# Mutating a minibinder against a ribonuclease P protein

The binder covers an exposed sheet on the target, the edge of that sheet and a neighbouring helix, with basic loops around the rim. The target is the ribonuclease P protein component from Poribacteria bacterium, and the design is an 89-residue minibinder. All structures here are model-generated, and their binding effects are predicted rather than measured.

Target sequence: MKKRWEFRRAYNRGRKVWDGLYVVYVLPTPDGLATLDGASRYGLTATRKIGDAVRRNRAKRLIREALRTCEAELRPGLDVVVVARARAPHISFVEACRSLEALLQRAGVLTSSPSTGERGSTVRRAETPVGETAR

Starting binder: QRRRRIYIYEFDFDDMEDFANRAAKRAADDDDDDIADFVDDANRNIALTREADDAIDNGGDDDAAIDILAEAFARFFSAYAYYWLFFLQ

A model of the two together, with the target as the first chain:
Amino acid sequence: MKKRWEFRRAYNRGRKVWDGLYVVYVLPTPDGLATLDGASRYGLTATRKIGDAVRRNRAKRLIREALRTCEAELRPGLDVVVVARARAPHISFVEACRSLEALLQRAGVLTSSPSTGERGSTVRRAETPVGETAR
Amino acid sequence: QRRRRIYIYEFDFDDMEDFANRAAKRAADDDDDDIADFVDDANRNIALTREADDAIDNGGDDDAAIDILAEAFARFFSAYAYYWLFFLQ
């Protein structure tokens, strides 16, 4: 029996956004898995269709570096999985940043959502892309 | 103020399979049924993830494959990474 390690399937309620480069899946971090400081946890992976490990590692490295450029804008308390699709190892860092930032905006991961800077110096500014109301 | 607001864990299918194999060895070495049950669940999740990954980008309806893939990786990351951190590092 799985008494000690029973987990609710809360993660099947996550928000999902994607484009031709990445799939982003977001849910609140389960209470039993929260970090001590409430920081969000990012799992970076790559589809097997990318091929060899060098290309898969480049795809993941592009995601990691893109996250570091916008780290100050990433909301806490989330589990985020980013899956690199087949095209991901073949693009520039600038393209990776543009795609990922748009996806993170649509997924509600960025604190700088479109409504934050306007009416929402308590809320959001500018319209959001497809997805959650976070920009 | 703290400089980092996120923790990053990079993985792929080889890492998931390696995790499950190492956990299985640990369960056998320690004769631990709770770890063995956890390994069985992880292996089922890996199989689903493999099937979904094979389906994605095949020119069909990506929504269903993406749903399965995202859920399976999120389950692995959210549920199994805690176990990995505790038992396999």

The binder's strand pairs with target residues Ser40 to Leu44, its third helix lies across the sheet, and its second helix reaches target Arg48. Each candidate is built on the current lead and compared with it, and only improvements carry forward.

## Candidate 1: p.Leu69Tyr/p.Ser78Thr

In the binder's third helix, Leu69 grazes target Val83, and Ser78 brushes target Leu33, Arg41 and Asp79. The variant's predicted grip is no tighter or looser than before. Tyr69 rests against target Thr47 and Val83, but binder Asp53 loses its hold on Thr47, so the changes may cancel.

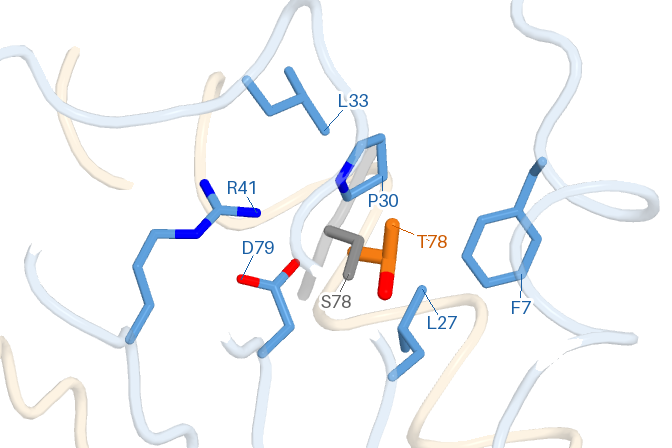
Mutation p.Ser78Thr near target Leu33, Arg41 and Asp79, with the old side chain gray, the new one orange and target residues blue. Only one of the repeated predictions is pictured each time, with dashes for its possible hydrogen bonds; the text counts only contacts that most of the models share.

## Candidate 2: p.Tyr7Arg/p.Tyr82Phe

Binder Tyr7 touches target Thr35 and Ala39 and hydrogen-bonds to Asp37, while Tyr82 meets target Trp5 and Leu33. Following these mutations, the complex shows essentially unchanged predicted binding. Arg7 gives up target Asp37 and Ala39, and Phe82 leaves Trp5. The strand's backbone pairing survives and may matter more than those contacts.

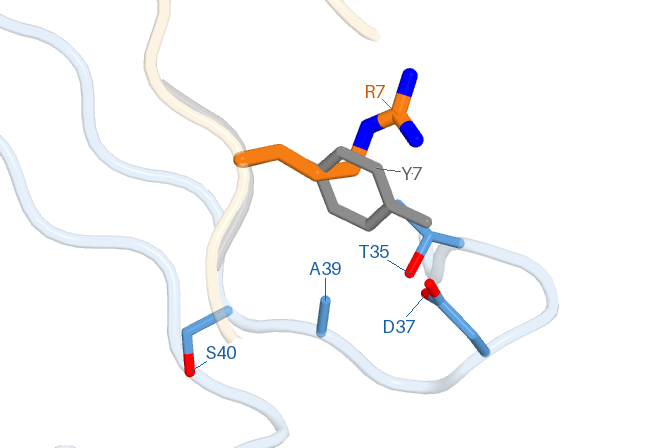
Mutation p.Tyr7Arg beside target Thr35, Asp37 and Ala39.

## Candidate 3: p.Ile6Trp/p.Glu10Asn/p.Phe77Glu

Binder Ile6 nestles among target Tyr42, Glu71 and Leu74, Glu10 salt-bridges target Arg64, and Phe77 covers the sheet around target Gly43. With these mutations, predicted affinity falls sharply. The binder cannot be placed reliably, so the new contacts are unknown. Burying a charge at 77 is a plausible cause, as are crowding at 6 and removing the salt bridge.

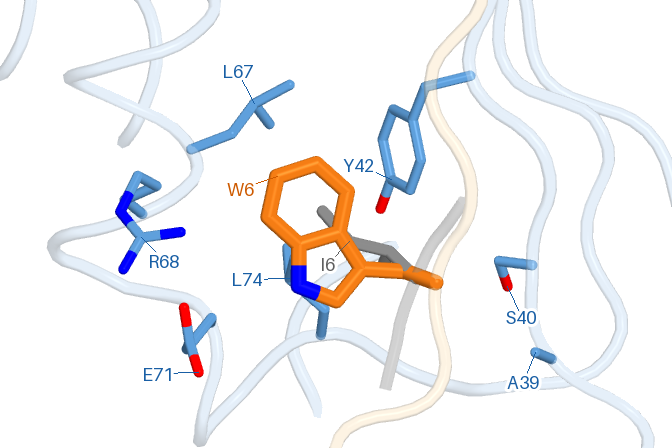
Mutation p.Ile6Trp with target Tyr42, Glu71 and Leu74.

## Candidate 4: p.Asp63Glu/p.Ile66Trp/p.Leu85Glu

Along the third helix, Asp63 skims target Trp18, Ile66 sits on target Trp18 and Val23, and Leu85 has no consistent partner. With all three replaced, the binder is predicted to bind more tightly, and this becomes the current lead. Trp66 spans target Val23, Thr47 and Arg85, Glu63 takes over at Trp18, and Glu85 stays free. The broad indole ring probably covers the sheet better, although its contribution is not isolated.

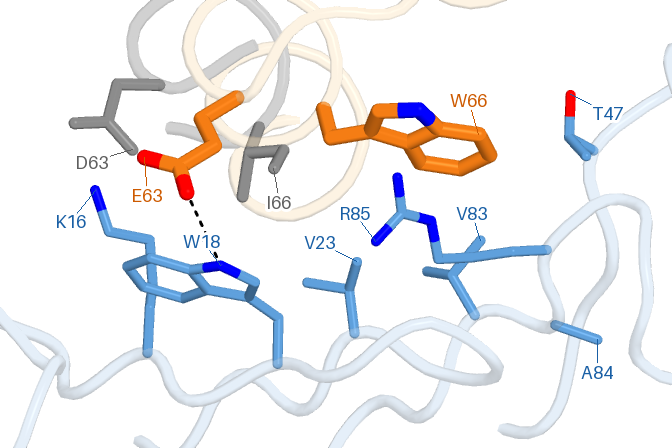
Mutations p.Ile66Trp/p.Asp63Glu near target Trp18, Val23, Thr47 and Arg85.

## Candidate 5: p.Tyr9Asp/p.Tyr82Glu

Binder Tyr9 pairs through its backbone with target Tyr42 and Leu44, and Tyr82 lightly touches target Leu33 and Arg41. The pair of mutations is a predicted loss for binding. Asp9 keeps the backbone bonds and Glu82 gains a salt bridge to target Arg4, so contacts explain little. Aspartate's poor fit in strands may contribute.

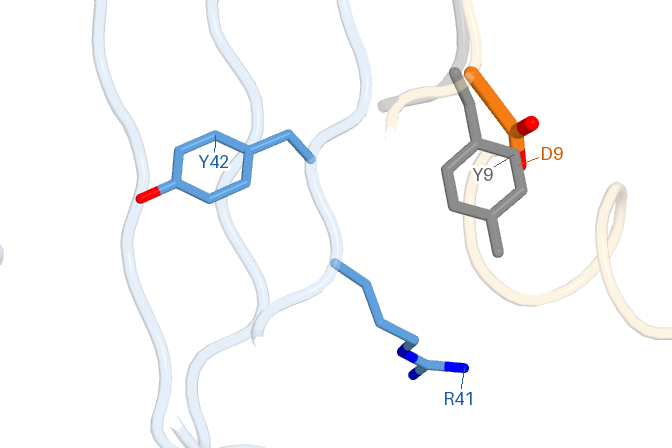
Mutation p.Tyr9Asp beside target Arg41 and Tyr42.

## Candidate 6: p.Asp41Glu/p.Phe77Leu/p.Tyr82Phe

Binder Asp41 has no regular contact, Phe77 covers target Arg41 to Gly43 and Val81, and Tyr82 brushes target Leu33 and Arg41. Relative to the current lead, computed affinity decreases. Glu41 reaches target Phe7 and Phe82 meets target Trp5, but Leu77 loses Val81. Thinner packing on the sheet might be responsible here, though no single mutation can be blamed.

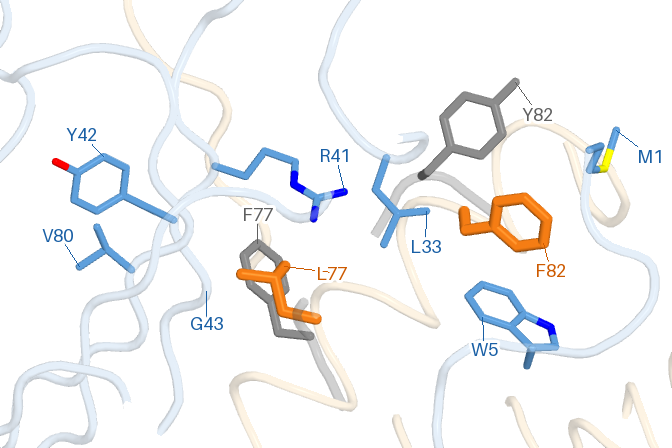
Mutations p.Phe77Leu/p.Tyr82Phe near target Trp5, Arg41, Tyr42 and Gly43.

## Candidate 7: p.Arg4Leu/p.Asp53Asn/p.Ile56Gly

Binder Arg4 sits near the similarly charged target Arg68. Asp53 hydrogen-bonds to target Thr47 and salt-bridges Arg48, and Ile56 grazes that loop. The variant's modelled grip is looser than before. Asn53 keeps only glancing contact, which suggests that losing the acidic anchor outweighs any relief from repulsion. Glycine may also weaken the second helix.

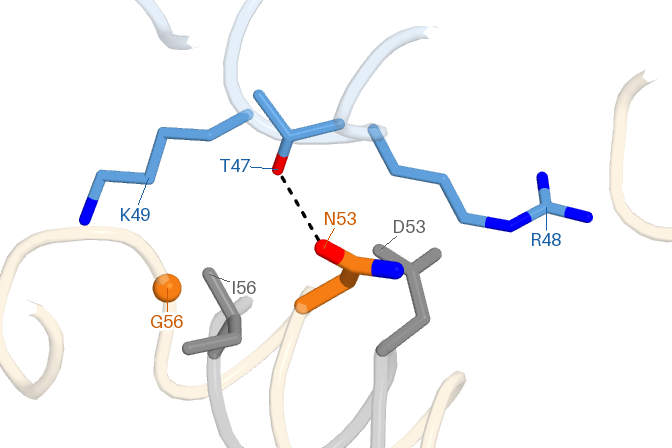
Mutations p.Asp53Asn/p.Ile56Gly beside target Thr47, Arg48 and Lys49.

## Candidate 8: p.Phe77Tyr/p.Ala79Pro

Binder Phe77 lies over target Arg41 to Gly43 and Val81, while Ala79 has no stable partner. Following the mutations, the modelled complex shows severely impaired binding. The binder shifts, Tyr77 disengages, and Pro79 meets target Arg41. A hydroxyl is probably costly to bury here, and proline may distort the helix.

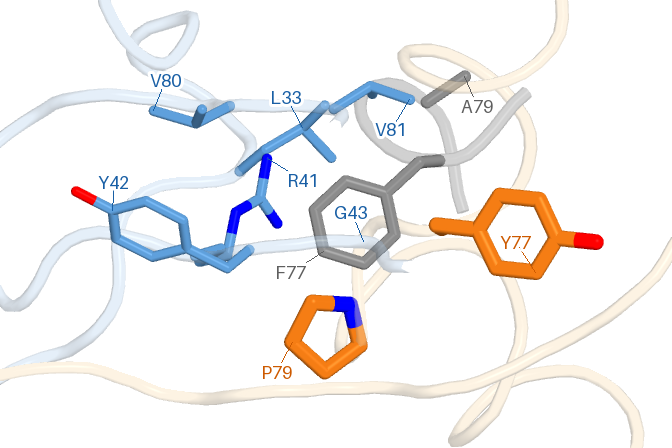
Mutations p.Phe77Tyr/p.Ala79Pro near target Arg41, Gly43 and Val81.

## Candidate 9: p.Ala70Val/p.Ser78Thr

Binder Ala70 only just reaches target Val23, Tyr25 and Val83, and Ser78 hydrogen-bonds to target Asp79. With these mutations, predicted affinity rises, and both carry forward. Val70 settles against Val23 and Tyr25, while Thr78 trades the hydrogen bond for packing against Asp79. Slightly larger side chains probably fill gaps between helix and sheet, and either or both could supply the gain.

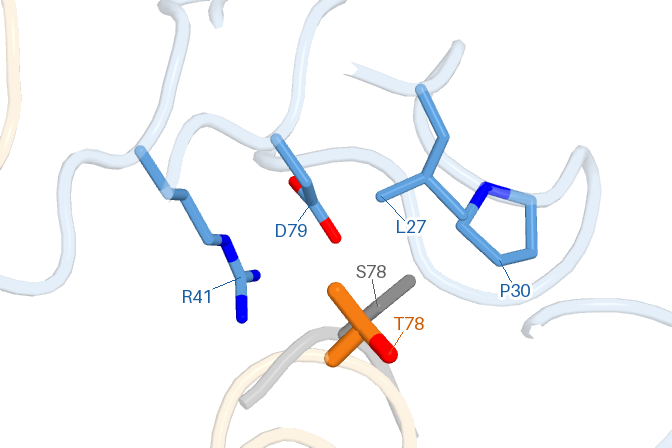
Mutation p.Ser78Thr near target Pro30, Arg41 and Asp79.

## Candidate 10: p.Ile6Asn/p.Ala79Val

Binder Ile6 contacts target Tyr42, Glu71 and Leu74, and Ala79 now touches target Phe7. Once both are replaced, the binder is expected to bind much as before. Asn6 retains only Tyr42, and Val79 moves to target Tyr11. Either isoleucine's extra contacts are dispensable or the valine compensates.

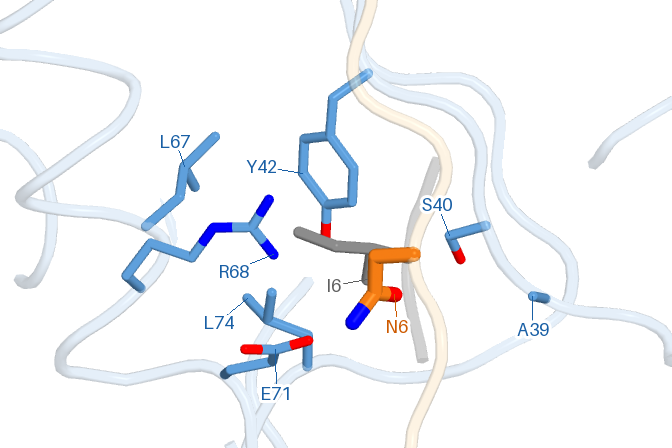
Mutation p.Ile6Asn with target Tyr42, Glu71 and Leu74.

## Candidate 11: p.Tyr9Arg/p.Asp67Glu/p.Glu71Arg

Binder Tyr9 pairs with the target's edge strand, Asp67 salt-bridges target Lys16, and binder Glu71 skims target Tyr11. This combination is a computed loss for binding. The pairing and salt bridge persist, and Arg71 brushes target Asn12, leaving no obvious culprit. Two added arginines may be unwelcome on such a basic target.

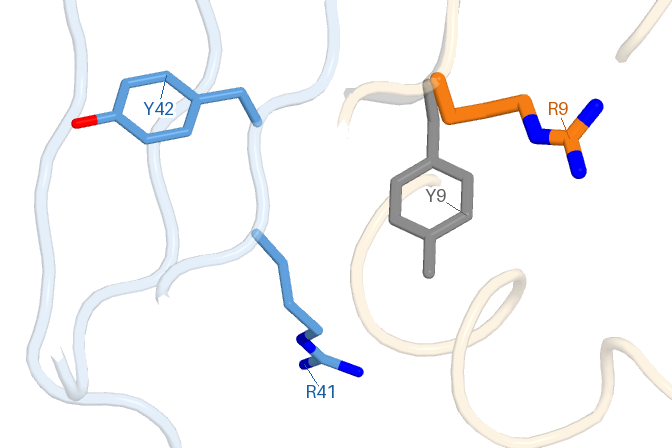
Mutation p.Tyr9Arg beside target Arg41 and Tyr42.

## Candidate 12: p.Ile6Asp/p.Phe11Arg/p.Ala79Tyr

Binder Ile6 sits by target Tyr42 and Leu74, Phe11 lies along target Gly43 to Thr45, and Ala79 touches target Phe7. Against the current lead, predicted affinity decreases greatly. Tyr79 keeps Phe7, but Asp6 detaches, Arg11 loses the ring's packing, and binder Tyr7 loses its backbone bond to target Ser40. The new charges probably disturb the strand at both ends.

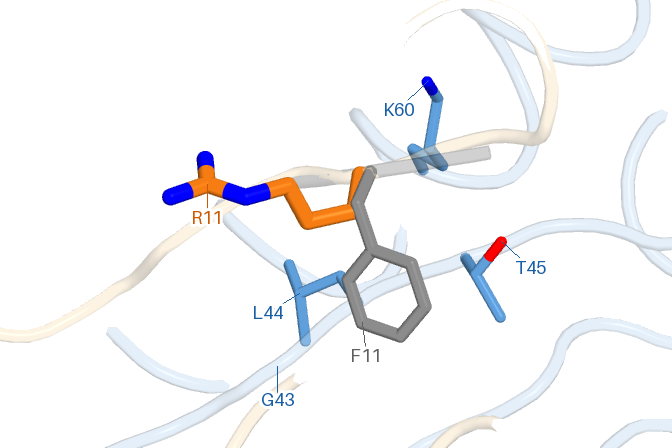
Mutation p.Phe11Arg near target Gly43, Leu44, Thr45 and Lys60.

## Candidate 13: p.Asp53Pro/p.Val70Asp

Binder Asp53 holds target Arg48, and Val70 rests on target Val23 and Tyr25. The variant's predicted grip is far looser. The binder moves, Pro53 releases Arg48, Asp70 salt-bridges target Lys16, and binder Trp66 loses much of its packing. That bridge apparently cannot offset a charge at a hydrophobic site combined with proline in a helix.

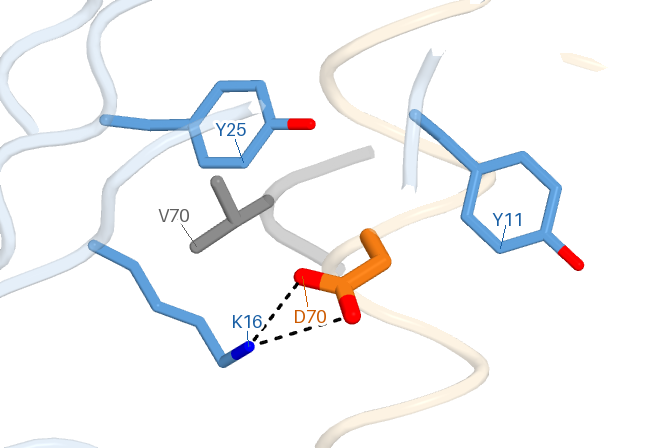
Mutation p.Val70Asp near target Tyr11, Lys16 and Tyr25, with the old binder overlaid on the new pose.

## Candidate 14: p.Arg5Val/p.Asp54Trp/p.Tyr82Ile

Binder Arg5 grazes target Ala39, Ser40 and Glu71, Asp54 salt-bridges target Arg48, and Tyr82 leans on target Leu33 and Arg41. Following these mutations, the complex shows impaired predicted binding. Val5 remains peripheral, Trp54 finds no lasting partner, and Ile82 keeps only Arg41. The missing salt bridge is a likely contributor.

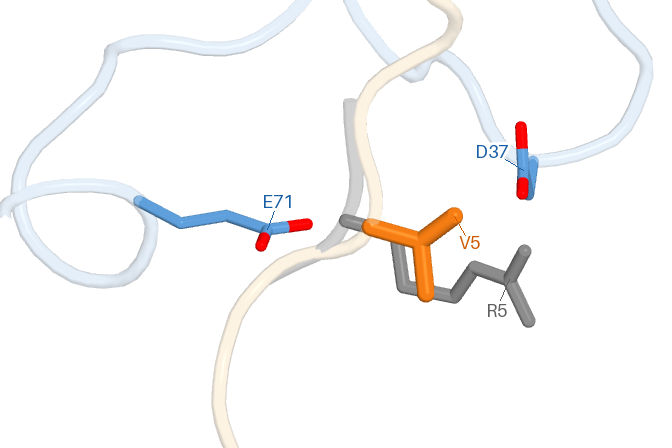
Mutation p.Arg5Val near target Asp37 and Glu71.

## Candidate 15: p.Leu69Tyr/p.Phe77Leu

Binder Leu69 hardly reaches target Thr47, while Phe77 covers target Arg41 to Gly43 and Val81. With this pair, computed affinity rises, making it the current lead. Tyr69 lies against target Thr45 and Val83, and Leu77 holds Tyr42, Gly43 and Val81, although binder Phe11 loses its packing.

Both mutations appear earlier without a predicted gain, in candidates 1 and 6. Their effects may depend on their neighbours, with more bulk at 69 and less at 77 perhaps seating the helix better.

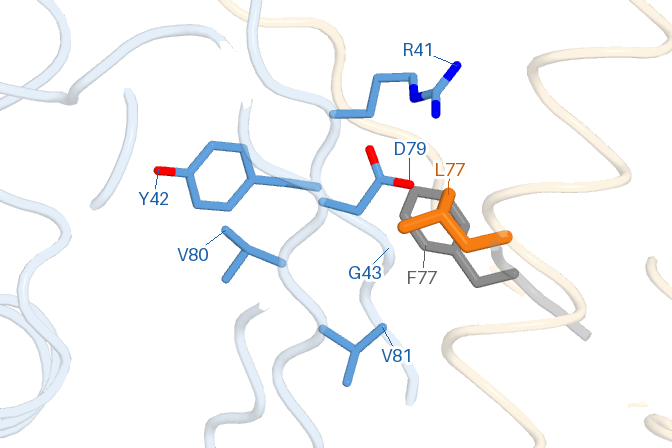
Mutation p.Phe77Leu over target Tyr42, Gly43 and Val81.

## Candidate 16: p.Asp29Glu/p.Asp40Arg

Asp29 and Asp40, in the binder's first and second helices, make no persistent target contact. With both swapped, the binder is predicted to bind as before. Neither replacement engages the target, which probably explains the tolerance.

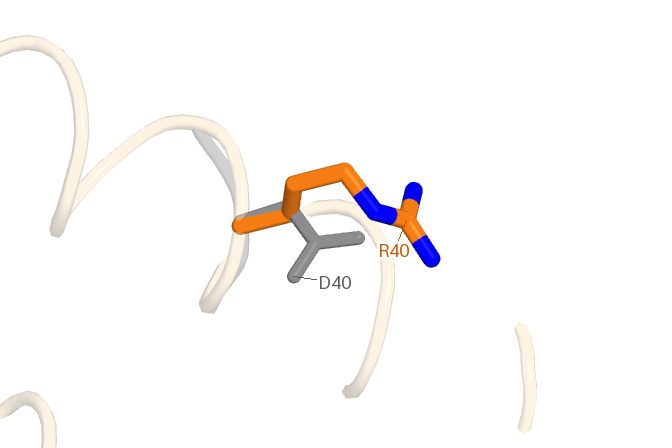
Mutation p.Asp40Arg, with the old binder overlaid on the new pose and no target residue close enough to draw.

## Candidate 17: p.Ile6Val/p.Asp57Leu/p.Gly60Asp

Binder Ile6 touches target Tyr42, Glu71 and Leu74, while Asp57 and Gly60 skirt target Lys49. The set is binding-neutral in the prediction. Val6 keeps the same packing partners, Leu57 rests on target Arg48 and Lys49, and Asp60 is unengaged. Packing against these flexible, charged side chains may be worth little.

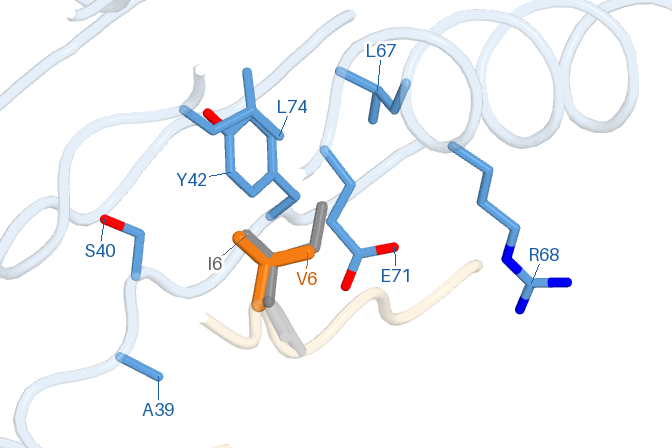
Mutation p.Ile6Val with target Tyr42, Glu71 and Leu74.

## Candidate 18: p.Glu10Asp/p.Phe73Ala

Binder Glu10 lies along target Leu44, Lys60 and Arg64, and Phe73 covers target Gly43 to Thr45 and Val81. Compared with the current lead, modelled affinity decreases steeply. Asp10 retains just the salt bridge to Arg64, and Ala73 just Val81. Shortening both side chains probably leaves gaps in the middle of the interface.

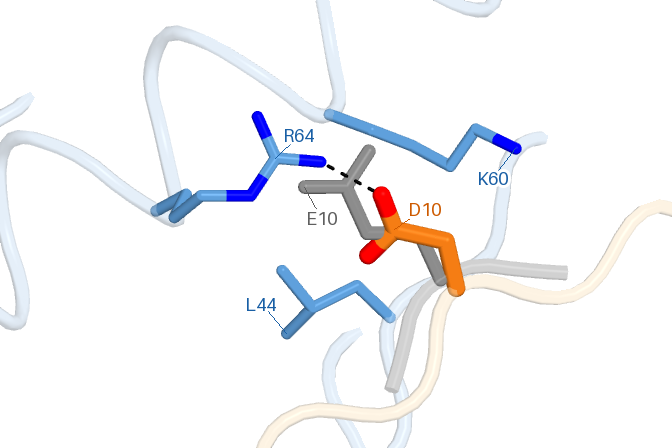
Mutation p.Glu10Asp near target Leu44, Lys60 and Arg64.

## Candidate 19: p.Asp34Pro/p.Ala74Leu

Binder Asp34 salt-bridges target Lys3, and Ala74 sits against target Tyr25. The variant's predicted grip is much looser. Pro34 loses the bridge, Leu74 instead meets target Tyr11, Leu27 and Val81, and binder Tyr69 leaves target Thr45. Leucine may prop the helix off the sheet, though the proline could also be responsible.

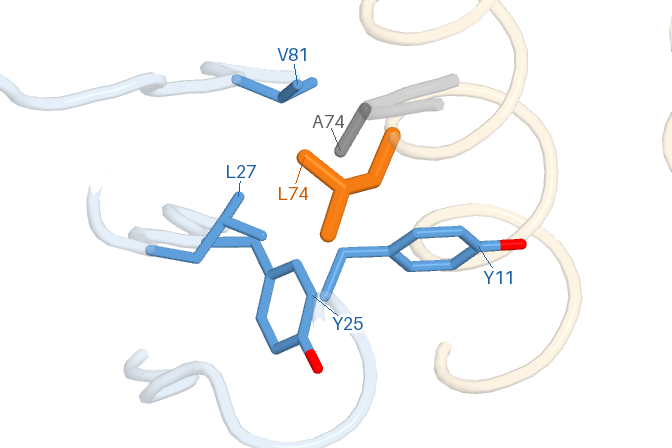
Mutation p.Ala74Leu among target Tyr11, Tyr25, Leu27 and Val81.

## What this target wants from a binder

The best design is candidate 15, predicted to bind far better than the start. It carries p.Asp63Glu/p.Ile66Trp/p.Leu69Tyr/p.Ala70Val/p.Phe77Leu/p.Ser78Thr/p.Leu85Glu.

Final binder: QRRRRIYIYEFDFDDMEDFANRAAKRAADDDDDDIADFVDDANRNIALTREADDAIDNGGDDEAAWDIYVEAFARFLTAYAYYWEFFLQ

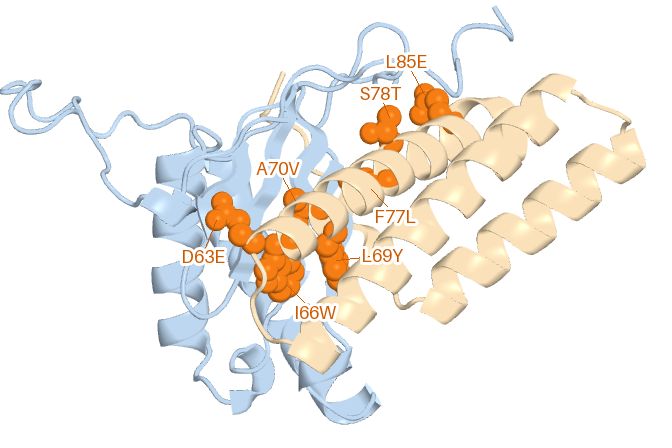
The final complex, with the target pale blue, the binder pale orange and side chains that differ from the start as orange spheres.

The predictions favor a helix whose hydrophobic face fits the target's sheet closely. On the binder, that means aromatics at 66, 69 and 73, valine at 70, a small residue at 74, and leucine at 77 when paired with Tyr69. They also favor intact backbone pairing along binder residues 7 to 11, keeping Tyr9, Glu10 and Phe11, and acids at 53 and 54 facing target Arg48. Binder position 6 tolerates valine or asparagine.

The predictions disfavor helix prolines, charges at binder positions 9, 11, 70 and 77, and tyrosine at 77. Because every candidate combines mutations, each of these single-position preferences is an inference.